The target is MoaC, the cyclic pyranopterin monophosphate synthase from Euryarchaeota archaeon.

Target sequence: MDVAGSEDLAEQTSIGIVDIGDKSDADRRAIAVGCLQITKDGMEHVLLGTVAKGDVFEAAKIAGLLAVKATPMTLPHCHPIPIDAAQIEWSIDQVRCVIECSVSVRTRGRTGAEMDALNGLSAALLCIWDMVKPYEKNEHGQYPSTKILDMRIADKQKISSSGD

Starting binder sequence: GSAAARLRRPWGRMRLRIIINDKDLAERALKNLKRTIRRLAGTDDEDFDLNNDDFSLKFYVENADDDDDDDDDDDDNKYYIDLSVR

Structure prediction before any mutation:
Amino acid sequence: MDVAGSEDLAEQTSIGIVDIGDKSDADRRAIAVGCLQITKDGMEHVLLGTVAKGDVFEAAKIAGLLAVKATPMTLPHCHPIPIDAAQIEWSIDQVRCVIECSVSVRTRGRTGAEMDALNGLSAALLCIWDMVKPYEKNEHGQYPSTKILDMRIADKQKISSSGD
Amino acid sequence: GSAAARLRRPWGRMRLRIIINDKDLAERALKNLKRTIRRLAGTDDEDFDLNNDDFSLKFYVENADDDDDDDDDDDDNKYYIDLSVR
């Protein structure tokens, strides 16, 4: 049996998680962004604090932060990373009926935080949708105009590995 | 901030910007946010300072560039609410 490169071969032949044991620690940051489009009725409830299930942004922040930390349990090939900081920012545009969300995650470790930030973002937007869904449904129980849009990694950086 | 003040903030750090083109809706949204800040601060005092070490709340309007007095141009104003929770 010919083994051409033990590290590369192990990655190719494994149903597991990529071996990062030899990688150096670095300070890393990732920002994920995306938005939820809702109806004018849903937007009014959000703005006036009349969503029956409670404060939308309090709930969505908690859901997002929990999902950031739970990412390796959801995405089986993502290595667990220490979460040094996570922040969520919101922008609500009433004219476009859009709730925009930005999730920033910082870690010091061997892999990036981009999937953790993206997973947190998706959970935060889903939480808002679930809380406003009574105002989004039409008479047939469908969601004709409510959608999550433009989920992406806006920035990914290795911040303090400038030595070597 | 004191350690006791930080223990009373269930939200933690958060930033929220709201953009609205309807004056009545903007004022009602602002009223809701003021109520939320007082709840987070653990007070029902309407004279509570909404801008302090723990909270920052700004409300401002961006008018249309042109000073032409078309009576219908009031709808072009944009109202901004910026909330930070420290």

The structures here, and the direction in which each change moves binding, come from computation, and no measurement has confirmed them.

Round 1: position 12

The starting design is our first running best. Its Gly12 sits in a loop and only grazes target Lys61. What happens if a greasy side chain goes there, with the swap G12L?

Prediction: no real change, so the running best stays as it is. Leu12 now rests against target Leu65 and Ala86. Those are suitably nonpolar neighbors for leucine, yet the extra contact brings no predicted gain, and the contacts don't say why.

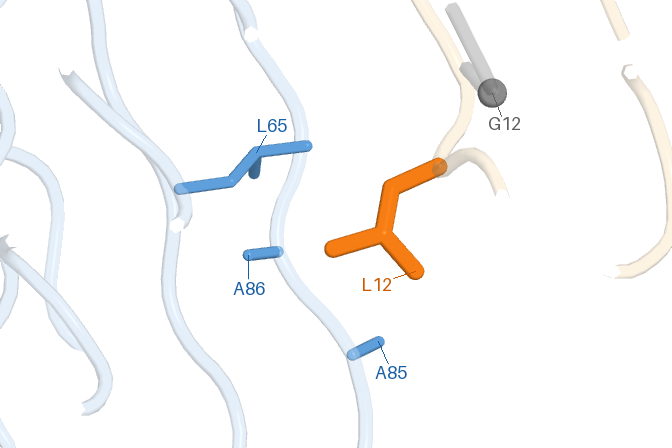
G12L in close-up, with the old side chain gray, the new one orange, and target Leu65, Ala85 and Ala86 blue. These views use one predicted model apiece and draw its polar contacts as dashes; the text goes by what most predictions agree on, which may be fewer bonds.

Round 2: positions 18, 29 and 35

Now three swaps go in together: I18V + A29R + R35K. On the binder's first strand, Ile18 lies against target Leu47 and Ile92. On its second helix, Ala29 sits on target Leu47, while Arg35 makes only slight contact with target Leu48. Can the interface take all three?

Prediction: the trio is a far poorer predicted binder, and it is dropped. The model no longer settles on a trustworthy placement, so no new contacts can be read. A likely contributor is Arg29, which puts a long, charged side chain where a small one met a greasy leucine. The three swaps are not separated, though.

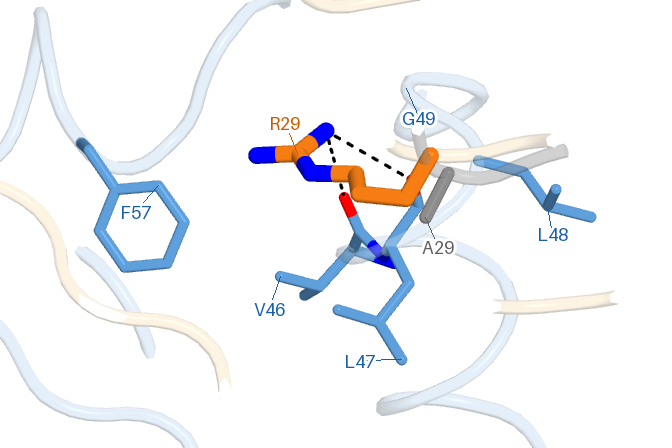
A29R in close-up, near target Val46, Leu47, Leu48, Gly49 and Phe57.

Round 3: positions 15, 16 and 21

Consider R15L + L16W + N21L. Arg15, on the first strand, forms a salt bridge with target Glu89 and pairs backbone to backbone with target Trp90. Leu16 nestles among target Phe57, Trp90 and Ile92. Asn21, in the loop after the strand, uses its backbone to hydrogen-bond target Gln94 and touches target Val95. Do larger or greasier side chains serve better here?

Prediction: the effect is strongly negative, and the running best is unchanged. Again the binder has no dependable position on the target, so its contacts can't be compared. Trp16 may simply be too bulky for the space Leu16 filled, but any of the three could be to blame.

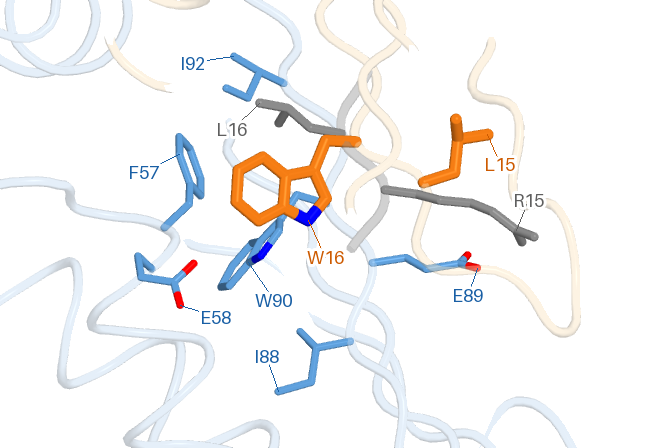
R15L and L16W in close-up, near target Phe57, Glu58, Ile88, Glu89, Trp90 and Ile92.

Round 4: positions 14, 15 and 19

The same strand is tested with M14L + R15W + I19L. Met14 lies on target Phe57 and Trp90. Arg15 holds its salt bridge to target Glu89 and its backbone pairing with target Trp90. Ile19 pairs through its backbone with target Ile92 and Gln94. Is the charge at position 15 indispensable?

Prediction: about level with the running best, which is kept. Trp15 keeps the backbone pairing, lies on target Trp90, and hydrogen-bonds the backbone of target Ile88 through its side chain. Leu19 keeps its pairing and touches target Asp93, while Leu14 only brushes target Glu89. Unswapped Leu16 loses target Phe57, and the binder's Arg13 gains a salt bridge with target Glu89. That nearby positive charge may make up for the one lost at position 15.

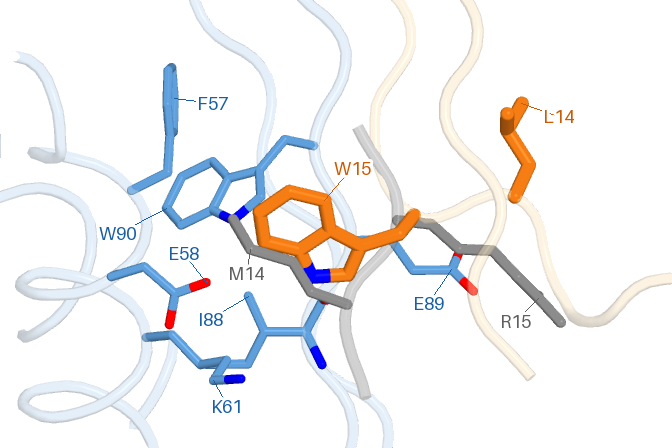
M14L and R15W in close-up, near target Phe57, Glu58, Lys61, Ile88, Glu89 and Trp90.

Round 5: position 32

Asn32 is on the second helix. Its side chain hydrogen-bonds the backbone of target Leu47 and also rests on target Leu48. With leucines all around, would a leucine be more at home? The swap is N32L, alone.

Prediction: this single swap comes out far behind, and Asn32 stays. The model finds no placement it can trust, so Leu32's contacts are unknown. The likely reason is polarity: leucine's side chain cannot form the hydrogen bond that asparagine's makes.

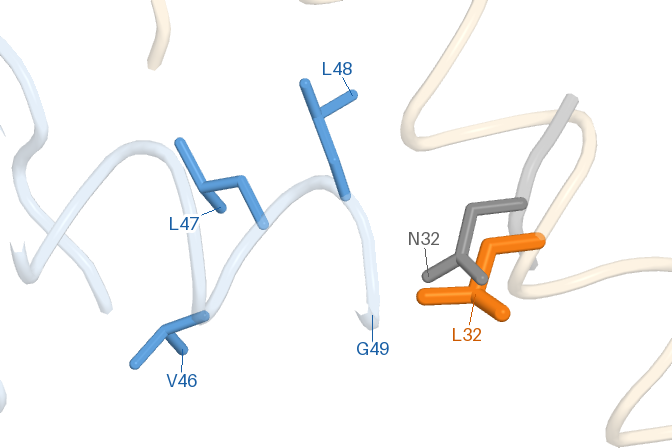
N32L in close-up, near target Val46, Leu47, Leu48 and Gly49.

Round 6: position 19

Ile19 pairs with target Ile92 and Gln94 through its backbone, and its side chain has no listed contact. What does a small polar side chain do there, with I19S?

Prediction: a better predicted binder, so I19S is carried forward. The backbone pairing survives, and Ser19's side chain adds a hydrogen bond to the backbone of target Ile92, something isoleucine's cannot do. That is the likely source of the gain, which comes even though Arg15 loses its salt bridge with target Glu89.

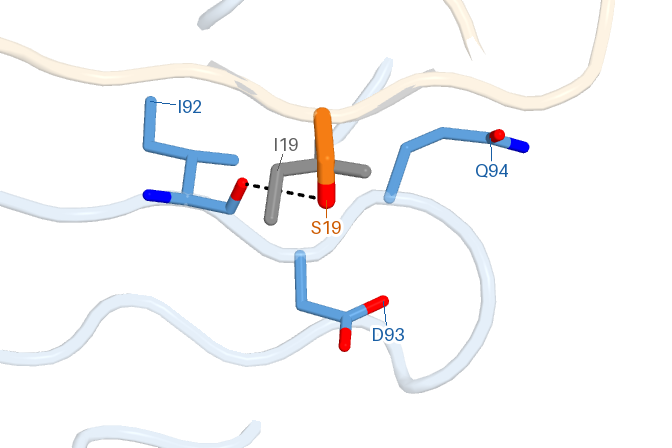
I19S in close-up, near target Ile92, Asp93 and Gln94.

Round 7: position 15

In the new running best, Arg15 still lies against target Glu89 and pairs with target Trp90 through its backbone. Does it matter which positively charged residue stands here? The swap is R15K.

Prediction: no meaningful difference, and Arg15 is retained. Lys15 makes the same contacts. Both side chains carry a positive charge toward an acidic residue, which probably explains the tie.

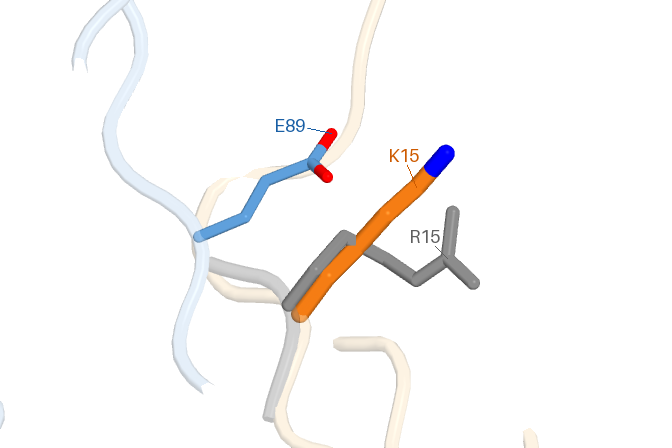
R15K in close-up, near target Glu89.

Round 8: position 17

Arg17 is further along the same strand, paired through its backbone with target Trp90 and Ile92. Is R17K any different?

Prediction: the two rank about equally, so the running best keeps Arg17. Lys17 has the same backbone pairing. Since no side-chain contact is listed for either residue, it is reasonable that trading one positive charge for another changes little.

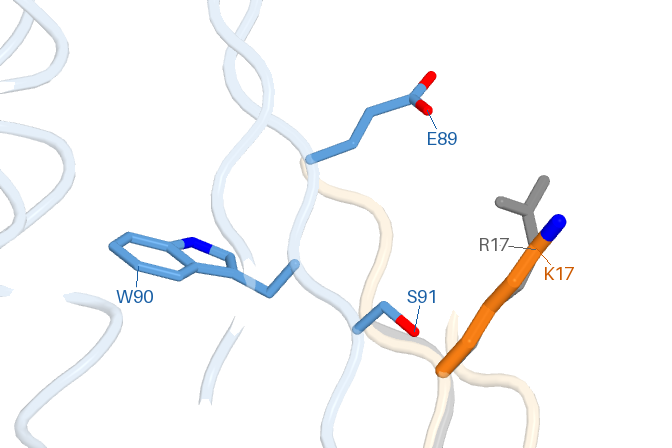
R17K in close-up, near target Glu89, Trp90 and Ser91.

Round 9: position 14

In the running best, Met14 touches target Trp90. Would an aromatic ring do more beside that tryptophan? The swap is M14F.

Prediction: hardly any effect, and Met14 stays. Phe14 reaches both target Phe57 and target Trp90, a natural setting for an aromatic side chain. The contacts give no clear reason why this earns nothing more.

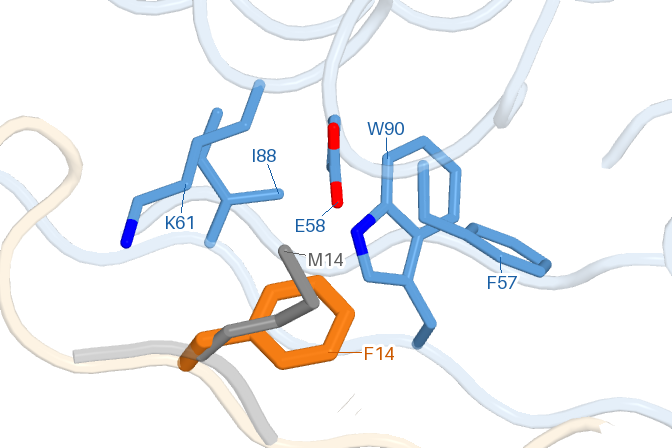
M14F in close-up, near target Phe57, Glu58, Lys61, Ile88 and Trp90.

Round 10: positions 12, 16 and 33

Three swaps arrive at once: G12F + L16I + L33F. Gly12 hydrogen-bonds target Lys61 through its backbone. Leu16 touches target Phe57, Trp90 and Ile92. Leu33, on the second helix, has no steady contact with the target. What does the set do together?

Prediction: the trio comes out ahead, and all three swaps join the running best. Phe12's backbone now bonds to target Gln87. Ile16 keeps target Phe57 and Trp90 but gives up Ile92. Phe33 meets target Phe57, an aromatic match that may help. The binder's first helix also lands, with Ala3 on target Asp27 and Ile159 and Arg6 on target Ile159. Ser19's side-chain hydrogen bond is lost. Which swap matters most remains open.

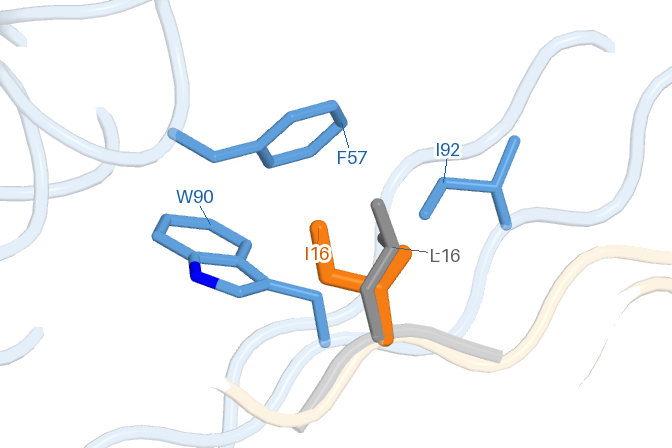
L16I in close-up, near target Phe57, Trp90 and Ile92.

Round 11: positions 15, 17 and 21

Now R15K + R17K + N21S. Arg15 rests on target Glu89 and pairs with target Trp90, Arg17 pairs with target Trp90 and Ile92, and Asn21 bonds to target Gln94 through its backbone while touching target Val95. Do three mild swaps add up to something?

Prediction: they leave the ranking about where it was, and none is adopted. Lys15 keeps its contacts and adds a backbone pairing with target Ile88, and Lys17 matches Arg17. Ser21 keeps the backbone bond and gains a side-chain one to target Gln94, but no longer touches Val95. Ala3 lets go of target Asp27. The preserved charges and polarity probably account for the small effect.

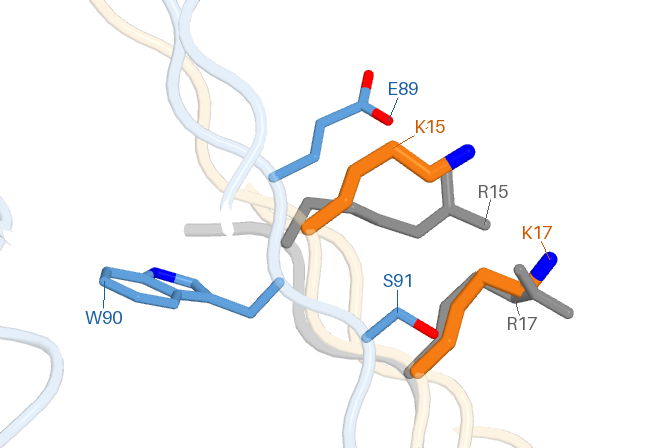
R15K and R17K in close-up, near target Glu89, Trp90 and Ser91.

Round 12: position 10

Pro10, in the loop after the first helix, hydrogen-bonds target Gln87 through its backbone. What follows from P10R?

Prediction: roughly a tie, so Pro10 remains. Arg10 has no steady contact with the target. Ala3 and Arg6 lose their places on target Asp27 and Ile159, while the binder's Trp11 picks up target Ala85. So many lost contacts might suggest a penalty, and the contacts don't explain why none appears.

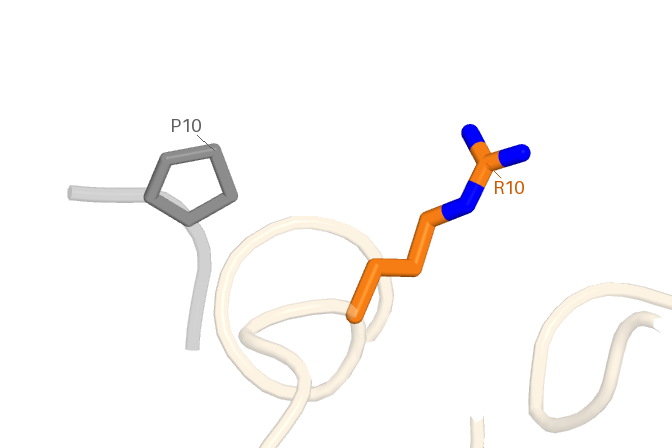
P10R in close-up, with no target residue near enough to be drawn.

Round 13: positions 10, 19 and 32

Next comes P10G + S19I + N32Y. Pro10 has its backbone bond to target Gln87, Ser19 pairs with target Ile92 and Gln94, and Asn32 bonds to the backbone of target Leu47 and rests on Leu48. Tyrosine is larger but can still hydrogen-bond. Is that enough?

Prediction: the trio is a poorer predicted binder, and the running best stands. Tyr32 touches target Leu48 and Gly49 and hydrogen-bonds target Asp55, but no longer holds the backbone of Leu47. Ile19 keeps its pairing. Gly10 has no steady contact, and the first helix slips away from target Asp27 and Ile159 as Trp11 reaches Ala85. Losing the bond to Leu47 is a plausible cost, though the swaps are not tested apart.

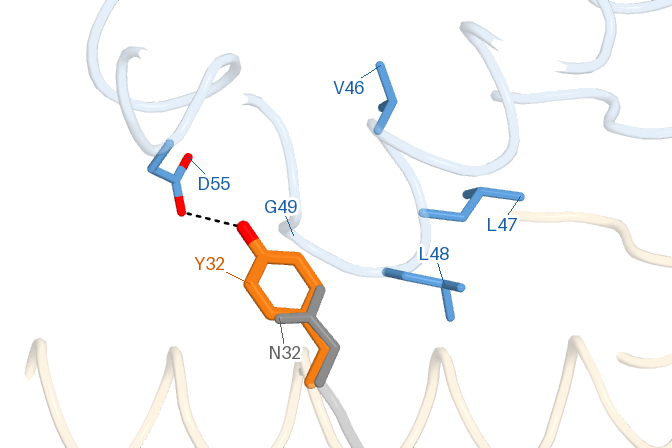
N32Y in close-up, near target Val46, Leu47, Leu48, Gly49 and Asp55.

Round 14: positions 9, 17 and 25

The swaps are R9Y + R17A + L25N. Arg9, in a loop, forms a salt bridge with target Glu89 and touches target Ile31 and Ser104, despite a like charge nearby at target Arg29. Arg17 has its backbone pairing. Leu25, on the second helix, sits among target Leu47, Leu48 and Gln94. How much of this can be given up?

Prediction: the effect is negative, and large, so nothing is carried forward. No reliable placement emerges to show new contacts. Polar Asn25 is probably a poor partner for target Leu47 and Leu48, but its share of the loss can't be separated from the others'.

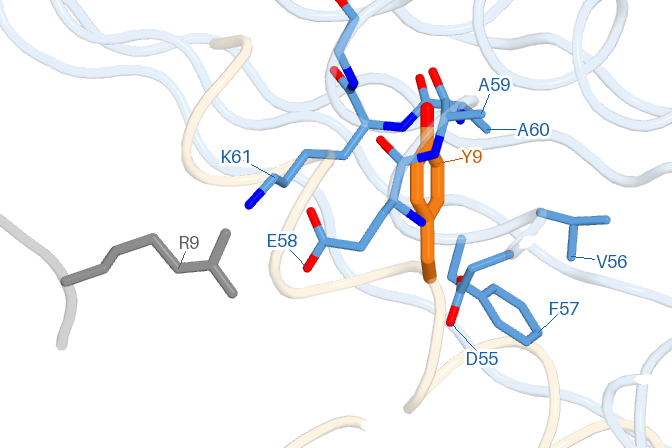
R9Y in close-up, near target Asp55, Val56, Phe57, Glu58, Ala59, Ala60, Lys61 and Ile62.

Round 15: position 17

R17K returns, this time on a running best that has changed since round 8. Arg17 still pairs with target Trp90 and Ile92 through its backbone. Does the new setting alter the answer?

Prediction: again there is little to choose between them, and Arg17 stays. Lys17 repeats the pairing, and its positive charge is likely an adequate substitute.

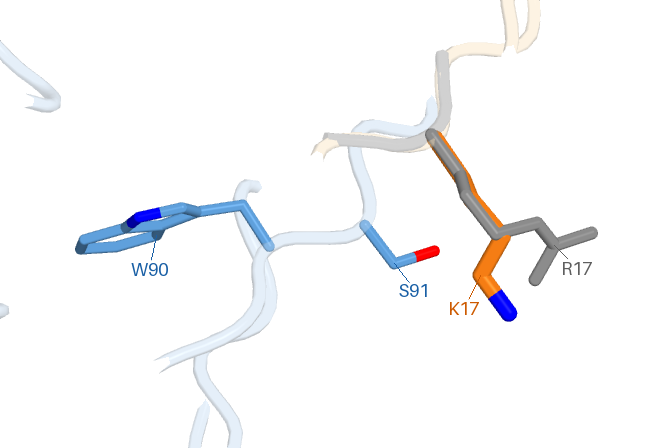
R17K in close-up on the later design, near target Trp90 and Ser91.

Round 16: positions 18, 21 and 35

Finally, I18Y + N21M + R35V. Ile18 lies on target Leu47 and Ile92, Asn21 bonds to target Gln94 through its backbone and touches Val95, and Arg35 at most grazes target Leu48. Does a wider reach at position 18 pay?

Prediction: the trio falls far behind, and the running best holds. Yet Tyr18 keeps both neighbors and adds target Phe57, and Met21 keeps its contacts. Val35 has none that is steady. On the first helix, Ala3, Arg6 and Leu7 lose contacts with target Asp27, Ile159 and Arg29. Similar losses cost nothing in round 12, so the contacts don't explain this drop.

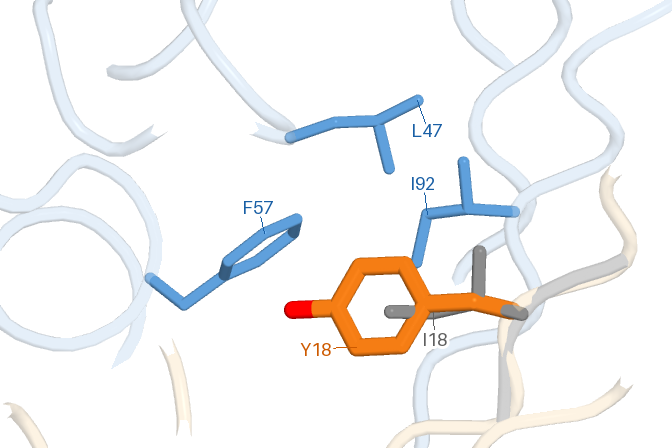
I18Y in close-up, near target Leu47, Phe57 and Ile92.

The overall best is the design from round 10, carrying G12F + L16I + I19S + L33F. It is a far better predicted binder than the starting design.

Final binder sequence: GSAAARLRRPWFRMRIRISINDKDLAERALKNFKRTIRRLAGTDDEDFDLNNDDFSLKFYVENADDDDDDDDDDDDNKYYIDLSVR

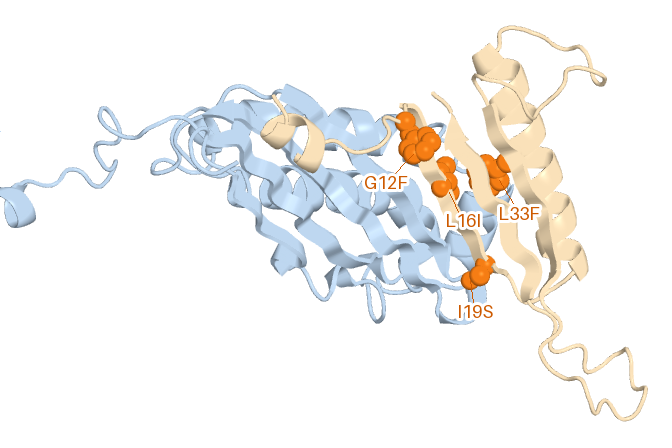
The whole final complex, with the target pale blue, the binder pale orange, and the side chains that differ from the start as orange spheres.

What this target wants from a binder

The predictions favor a strand that pairs backbone to backbone with target Trp90, Ile92 and Gln94, through binder positions 15, 17 and 19. At 15 and 17, arginine and lysine serve equally well. Position 19 favors serine over isoleucine, the clearest single gain.

Between those positions, 16 and 18 face greasy target residues. Isoleucine is in the best design at both, while Trp16, Val18 and Tyr18 appear only in groups that fall far behind. Position 14 is more forgiving.

On the second helix, asparagine at 32 is the firmest requirement: leucine alone is heavily penalized, and tyrosine appears in a losing group. Leu25 and small Ala29 suit target Leu47, and Phe33 meets target Phe57, though these three were tested only in groups.

What to avoid, then? The predictions speak most clearly against losing the polar side chain at 32. With less certainty, they advise against a bulky side chain at 16, a charged one at 29 or a polar one at 25. More contact is not a reliable guide either: several swaps gain neighbors without any predicted gain in binding.